Client: The target is acyl-CoA thioesterase II from Streptomyces, possibly just one domain of it.

Target sequence: MRAAGPEAAPRRDGKALRMGIQPWSSVKYQDNREAPSTRVSVVMDPVPAGRLLIVEHLSGYAAIGQDDVVDEIWASDGGTQQVQLPVHFASRPLNYGGGLGVARNHQFGSPVRLYVAGGAVITVSVDANTAGFVLAKVVGQLVDP

Starting minibinder: GSEDEEILQELADKMLSGEIVTPELMDRVIAVHKNNPEVKELIEENFSEEEQDILFEIINFLD

Modelled complex:
């Protein structure tokens, strides 16, 4: 004889709970102009727990001393998801004061396809001799894992 | 509005002086861009050429 015990809770309409697909973005900024360094990193908003972020585009804006060049721009989720990002162009020189002084803003970015777990944090980093500040943007979609 | 102009003025002042722009100030600027469809006209009408250069570098990136 097979006896089923009472269920602790009734089943709903046969569907698993779904959070759906939701556009997601983060825009963050880090300013190191008082003491420009060999790396400026921007910490983006954490990926919501319980979701997976499909990153579709990464972009940024980095002020680098006018006589300097970018060594590397890259993003990481703190794990295996990493990508290098190309610089598209640099502005004319502008005076930003502080330890940075006269600098050029470098626009960088690329379409990407990264899969970032809930709770992870994307960091966008700019390496140069005189990196002053970075404004970075992450665009993607939150999905169920 | 005048609150939006004050936020942009603070950004321009700090960018040009070398005083640090905090993440909190930049978040307020991002909100101005998101919520004020006239932000580019506000900048063109109310800021010096030097201030406009700084502000438009950031505002155009946010588009």
């Amino acid at each position: 004889m097979r006896a089923a015990g009472p269920e602790a809770a009734p089943r709903r309409d046969g569907k698993a709970l779904r959070m759906g697909i939701q556009p997601w973005s983060s825009v963050k900024y880090q300013d190191n102009r008082e003491a420009p360094s060999t790396r400026v990193s921007v910490v983006m908003d954490p990926v919501p727990a319980g979701r997976l972020l499909i990153v579709e585009h990464l972009s940024g804006y980095a002020a680098i001393g006018q006589d300097d060049v970018v060594d590397e721009i890259w993003a990481s989720d703190g794990g295996t998801q990493q990508v290098q990002l190309p610089v598209h162009f640099a502005s004319r020189p502008l005076n930003y004061g502080g330890g940075l002084g006269v600098a050029r803003n470098h626009q960088f970015g690329s379409p990407v396809r990264l899969y970032v777990a809930g709770g992870a944090v994307i960091t966008v980093s700019v390496d140069a001799n005189t990196a002053g500040f970075v404004l970075a943007k992450v665009v993607g979609q939150l999905v169920d894992p | 509005g005048s609150e939006d102009e004050e936020i942009l003025q603070e950004l321009a002042d700090k960018m040009l002086s070398g005083e640090i722009v905090t993440p909190e100030l930049m978040d307020r600027v991002i909100a101005v861009h998101k919520n004020n469809p006239e932000v580019k006209e506000l900048i063109e009408e109310n800021f010096s050429e030097e201030e406009q250069d700084i502000l438009f570098e950031i505002i155009n990136f946010l588009d």

Consultant: All structures and changes in binding here are predicted, and none is measured.

Client: What do the binder substitutions I54E and F61H do?

Consultant: Both sit in helix 4. I54 rests on target L94 and Y96. F61 lies against target S59, G60, Y61, L135, A136 and K137, with a backbone hydrogen bond to K137. The pair ranks far worse, and no reliable pose emerges. Two hydrophobic side chains turn polar, probably weakening their packing, though either could be responsible.

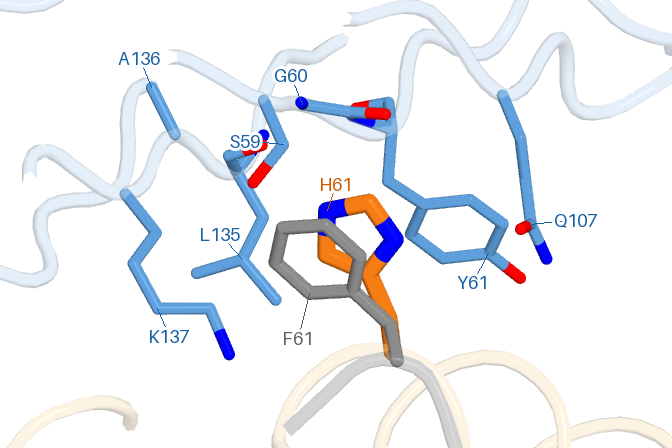
Binder F61H overlaid on the earlier pose near target Y61, L135 and K137, with the old side chain gray, the new one orange and target residues blue. Here and below, any dashes link polar atoms that lie close in one sampled model; a bond that most other predictions lack is treated as absent in the text.

Client: What about L16Y with V21P?

Consultant: L16, in helix 1, grazes target N95, Y96 and G97. Loop residue V21 touches target Y29 and makes a backbone hydrogen bond to target D31. This variant is predicted to bind much more weakly, with its placement uncertain. Proline lacks an amide hydrogen and restricts the backbone, so it may disrupt the loop's pairing with the target strand.

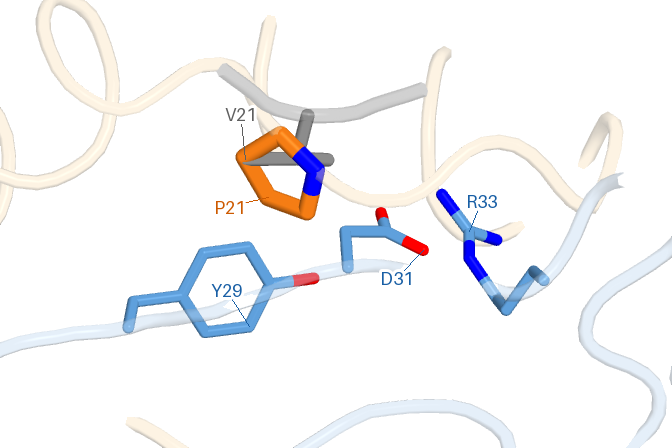
Binder V21P overlaid on the earlier pose beside target Y29, D31 and R33.

Client: And M15R with F61E?

Consultant: M15, in helix 1, nestles against target Y29, Y96 and F133 and forms a backbone hydrogen bond to target R33. F61 covers the target patch around L135. The combination is predicted to be very harmful and yields no dependable pose. Each substitution puts a charge where nonpolar packing was, which is probably costly.

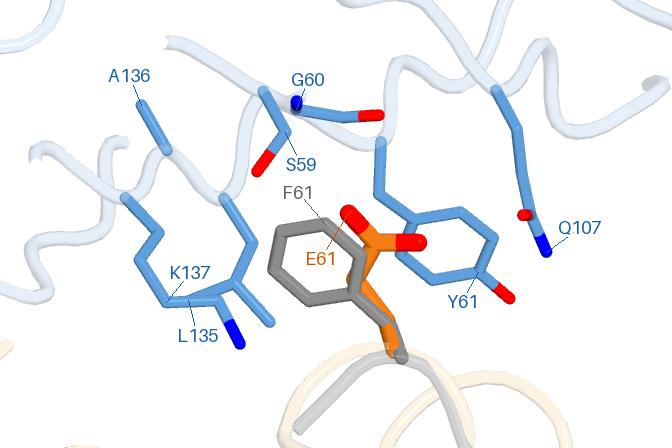
Binder F61E overlaid on the earlier pose near target G60, Y61 and L135.

Client: Suppose F61E comes with P23M instead?

Consultant: P23, in helix 2, only brushes target Y29, while F61 has its broad contact. This also ranks far worse, without a settled pose. The shared glutamate is the natural suspect, since it cannot replace a ring's flat surface, but it is not tested alone.

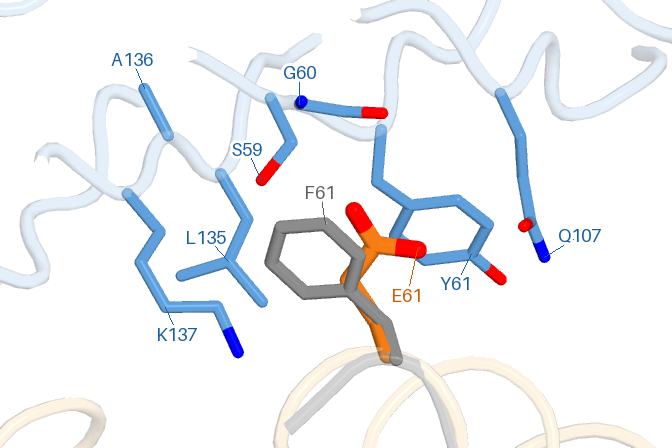
Binder F61E overlaid on the earlier pose among target S59, L135 and K137.

Client: How do I54T and E57Y fare?

Consultant: These helix 4 neighbors both touch target L94, and I54 also reaches target Y96. The trial ranks worse, and the new contacts are uncertain. Threonine offers less hydrophobic surface than isoleucine, and tyrosine may be too bulky beside it.

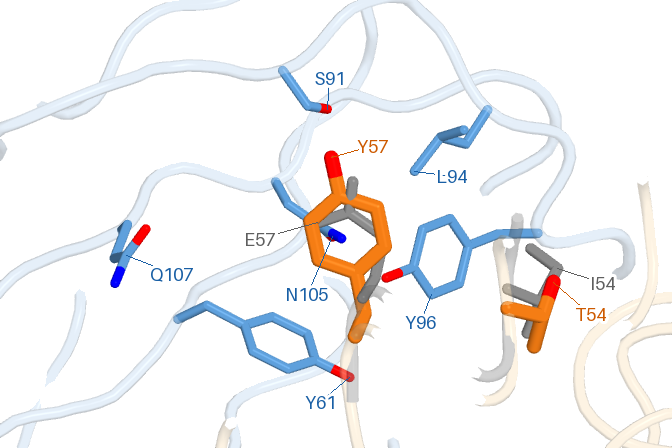
Binder E57Y and I54T near target Y61, L94 and Y96.

Client: What happens with E57N and L62E?

Consultant: E57 leans on target L94, and L62, late in helix 4, has a backbone hydrogen bond to target K137. Predicted binding is much weaker, with no trustworthy pose. Glutamate could in principle keep that backbone bond, so losing leucine's hydrophobic side chain may matter, though the two effects are inseparable here.

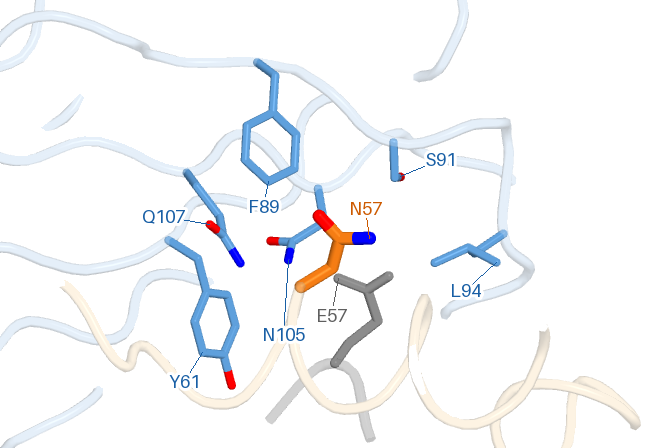
Binder E57N near target Y61, L94 and N105.

Client: What of S17A, D53E and I58N together?

Consultant: S17, in helix 1, skims target Y96, G97 and G98. In helix 4, D53 forms a salt bridge with target R92, and I58 sits against target Y61. The set is predicted to be very harmful, leaving the pose unresolved. I58N is the sharpest chemical change, placing a polar amide at a hydrophobic contact, and is a plausible cause.

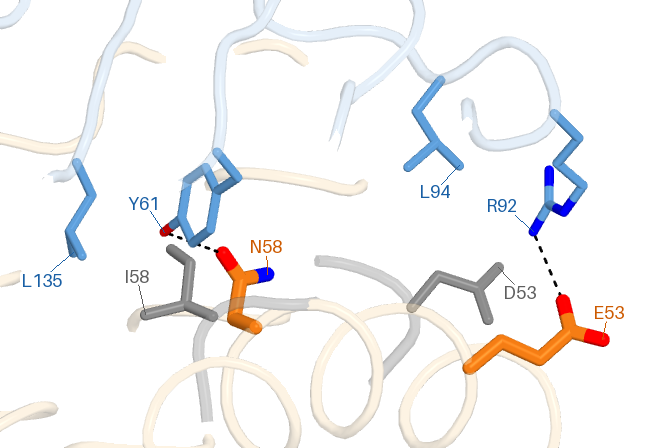
Binder D53E and I58N near target Y61, R92 and L94.

Client: How about L16D and I30M?

Consultant: L16 lies at the edge of the target's N95 to G97 loop, and I30, in helix 2, meets target V27. The variant ranks far worse and has no credible placement. Aspartate may destabilize helix 1, or methionine may fit target V27 less snugly.

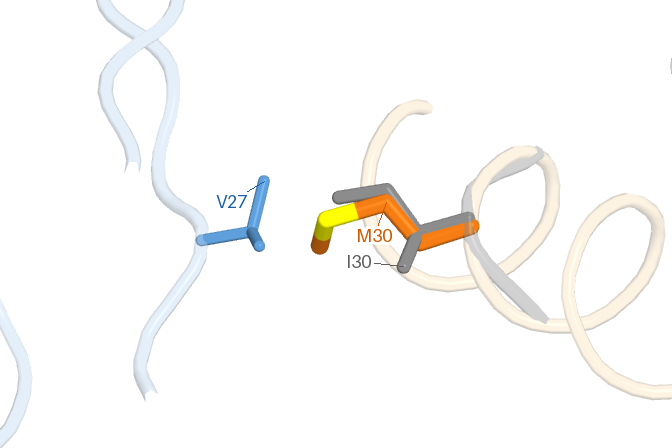
Binder I30M overlaid on the earlier pose beside target V27.

Client: And M15I, S17T and I30T?

Consultant: M15 contacts target Y29, Y96 and F133, S17 lightly touches the target loop at G97, and I30 contacts target V27. Binding is predicted to be weaker, and the pose is uncertain. Isoleucine may lack methionine's reach among the rings, while threonine at 30 gives up nonpolar surface.

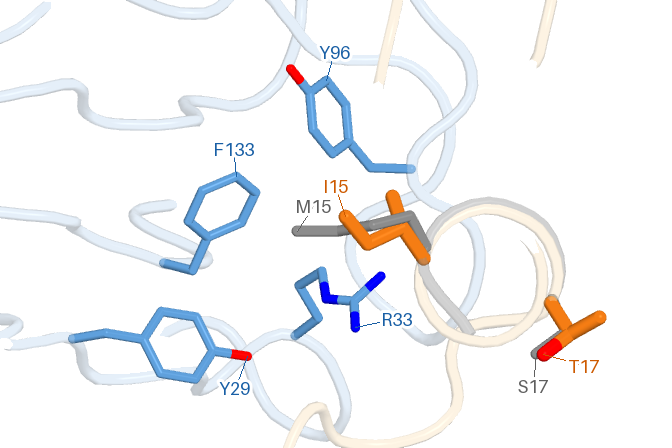
Binder M15I and S17T near target Y29, R33, Y96 and F133.

Client: What do M26A and I58V do?

Consultant: M26, in helix 2, rests on target Y29, and I58 on target Y61. Together they are predicted to be very harmful, with no firm pose. Both side chains shrink, which probably leaves gaps at the interface or within the binder.

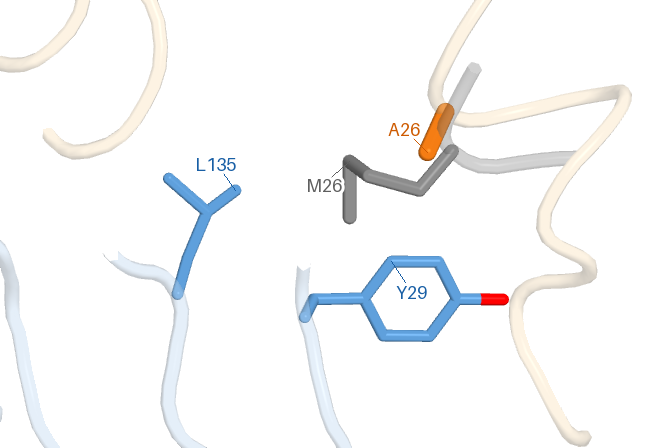
Binder M26A near target Y29 and L135.

Client: What about I20K with I58M?

Consultant: Loop residue I20 lies against target D31 and E34, and I58 against target Y61. This pair ranks better than the start and becomes the incumbent. K20 keeps the contact with target D31, and M58 reaches target F133 and L135, although binder F61 loses its backbone bond to target K137. Lysine plausibly suits the acidic surroundings, and methionine stays hydrophobic, but neither can be credited alone.

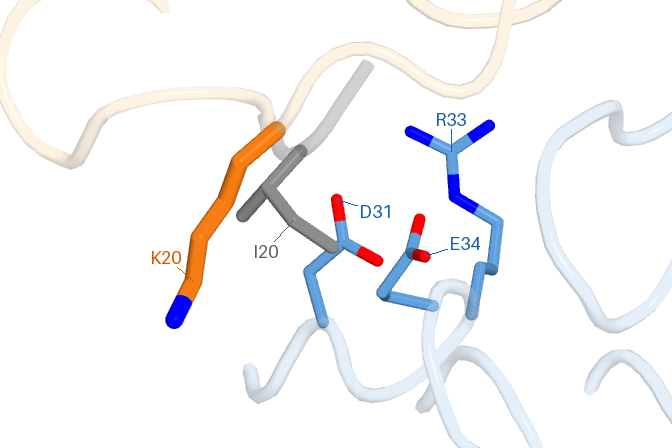
Binder I20K beside target D31, R33 and E34.

Client: On that incumbent, what do V21K, E57V and M58L do?

Consultant: V21 now touches target Y29 and F133, with backbone bonds to target Y29 and D31. E57 contacts target Y61 and L94 and hydrogen bonds to target N105, while M58 meets target F133 and L135. The variant is predicted to bind far more weakly and lacks a reliable pose. Lysine brings charge to an aromatic patch and valine cannot make a side-chain hydrogen bond, so there are several possible causes.

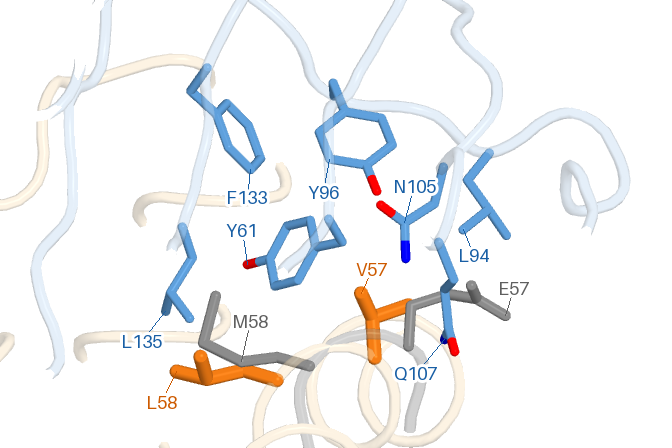
Binder E57V and M58L near target Y61, N105, F133 and L135.

Client: And L11V with E57N?

Consultant: L11, in helix 1, has no lasting target contact, while E57 touches target Y61, L94 and N105. The pair is predicted to be helpful, and both carry forward. V11 still has no steady contact, and N57 keeps only the hydrogen bond to target N105. Binder M15 gains packing with target Y29, and binder F61 with target A136. Binder L16 loses its packing on target N95, and binder V21 and T22 lose backbone bonds to target Y29. These mixed shifts do not clearly explain the gain, but they make L62E the likelier culprit in the earlier E57N trial.

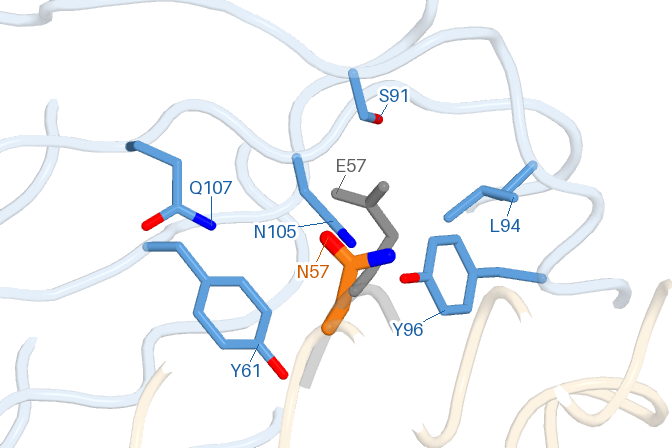
Binder E57N near target Y61, L94 and N105.

Client: How do G18Y and F61K turn out?

Consultant: Loop residue G18 shares a backbone-to-backbone hydrogen bond with target Y96. F61 occupies its patch and again bonds to target K137. The trial ranks far below the incumbent, with no convincing pose. Tyrosine may prevent a turn that glycine allows, and lysine replaces a ring with a positive charge near target K137.

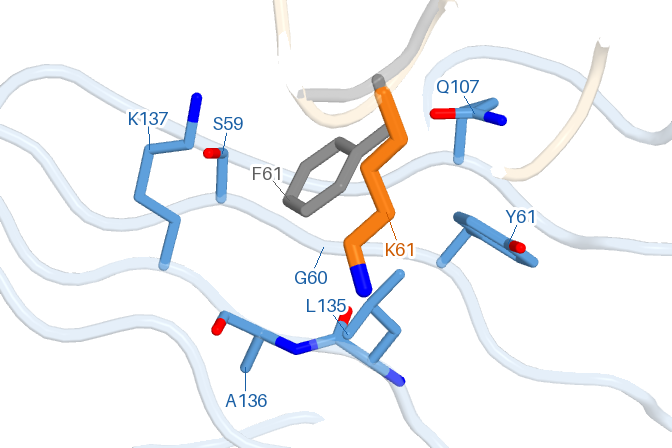
Binder F61K overlaid on the earlier pose near target Y61, L135 and K137.

Client: What about E19H, E50Q and L62E?

Consultant: Loop residue E19 has a backbone bond to target R33. In helix 4, E50 grazes target N95, and L62 has a backbone bond to target K137. The three are predicted to be very harmful, and their contacts are unresolved. L62E again accompanies a large drop, suggesting that charge fits poorly there, though E19H may contribute.

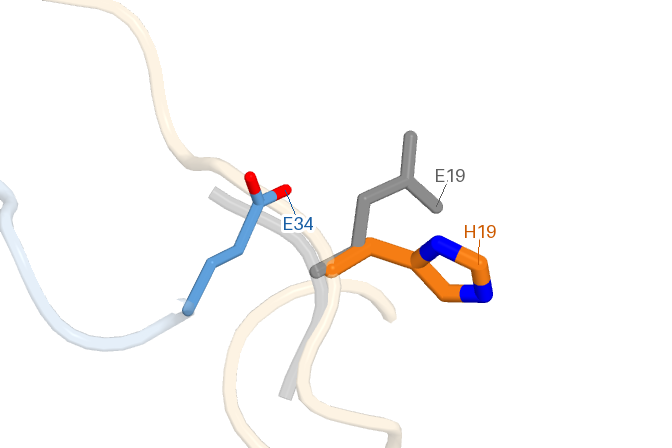
Binder E19H overlaid on the earlier pose beside target E34.

Client: And L16I, G18S and I30R?

Consultant: L16 brushes the target loop around Y96, G18 bonds to that residue's backbone, and I30 covers target V27. Much weaker binding is predicted, with no clear pose. Even serine might strain a glycine turn, and arginine is a poor chemical match for valine.

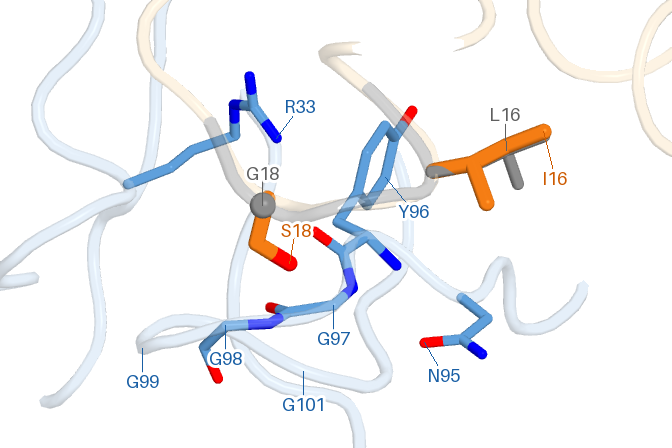
Binder G18S and L16I overlaid on the earlier pose near target R33, N95, Y96 and G97.

Client: What do N36D, D53E and M58I do?

Consultant: N36 lies in a loop with no persistent target contact. D53 pairs with target R92 and touches target L94, and M58 now has a backbone bond to target Y61. This variant is predicted to bind more tightly and becomes the incumbent. D36 makes no steady contact, while E53 and I58 keep their predecessors' contacts. Binder D27 gains a salt bridge with target K28, and binder N57 loses its bond to target N105. The new bridge may help, but the cause is unclear. Restoring I58 also suggests that the earlier gain owed more to I20K.

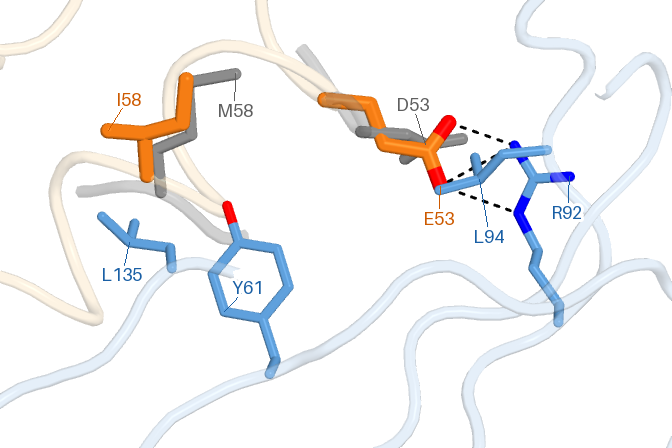
Binder D53E and M58I near target Y61, R92 and L94.

Client: How about E53W with F61H?

Consultant: E53 bridges to target R92 and touches target L94, while F61 spans the patch from target Y61 to L135. The pair ranks much worse, and no dependable pose appears. Tryptophan cannot form the salt bridge, and histidine, though aromatic, is probably too small and polar to replace phenylalanine.

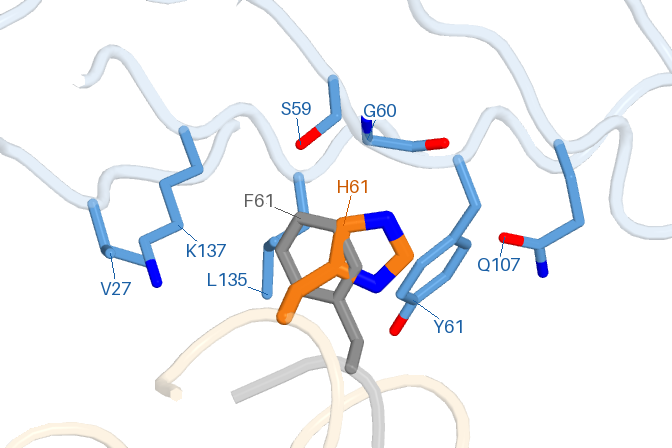
Binder F61H near target V27, Y61, L135 and K137.

Client: And E19Q with L62I?

Consultant: E19 has its backbone bond to target R33, and L62 now rests on target V27. The substitutions are predicted to be very harmful. Q19 keeps the bond, but I62 only grazes target V27 and K137. Binder M15 loses its packing with target Y29, and binder I58 and F61 lose their backbone bonds to target Y61 and K137. Isoleucine's branching may unseat the end of helix 4, although losing the charge at 19 could matter too.

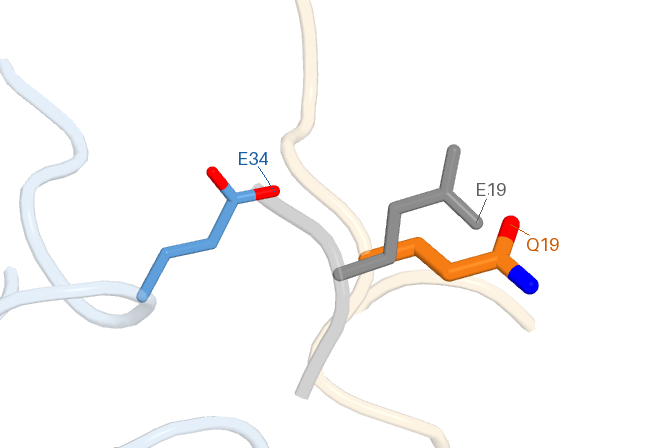
Binder E19Q beside target E34.

Client: Which design is best overall?

Consultant: The incumbent carrying L11V, I20K, N36D, D53E and E57N. It ranks far better than the start, and its interface is predicted with confidence.

Its sequence: GSEDEEILQEVADKMLSGEKVTPELMDRVIAVHKNDPEVKELIEENFSEEEQEILFNIINFLD

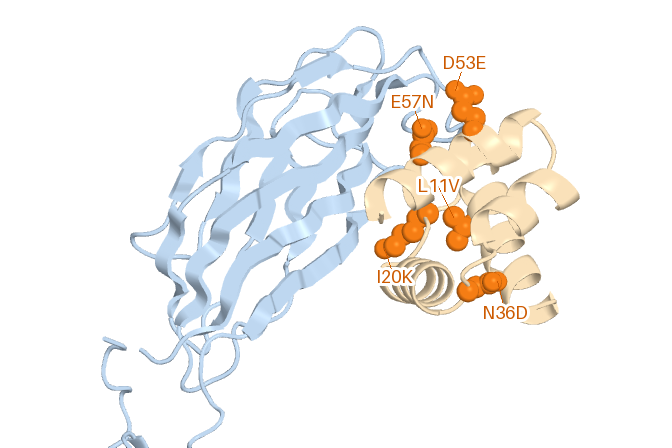
The whole final complex, with the target pale blue, the binder pale orange and side chains that differ from the start as orange spheres.

Client: What does this target want from a binder?

Consultant: The predictions favor hydrophobic packing on its strands, with polar contacts alongside. Binder F61 makes the broadest contact, across target S59 to Y61 and L135 to K137. Binder M15, V21 and M26 gather around target Y29, binder I30 and L62 cover target V27, and binder I54 meets target Y96. Position 58 accommodates isoleucine or methionine.

Backbone bonds tie binder K14, M15 and E19 to target R33, binder G18 to target Y96, and binder V21 to target D31. The favored charges are complementary: binder K20 beside target D31 and E34, binder E53 with target R92, and binder D27 with target K28.

Since every trial combines substitutions, individual preferences remain inferences. Still, the predictions argue against histidine or charge at binder position 61, replacing L62 or G18, proline at 21, and shrinking or adding polarity to the hydrophobic side chains that face the target.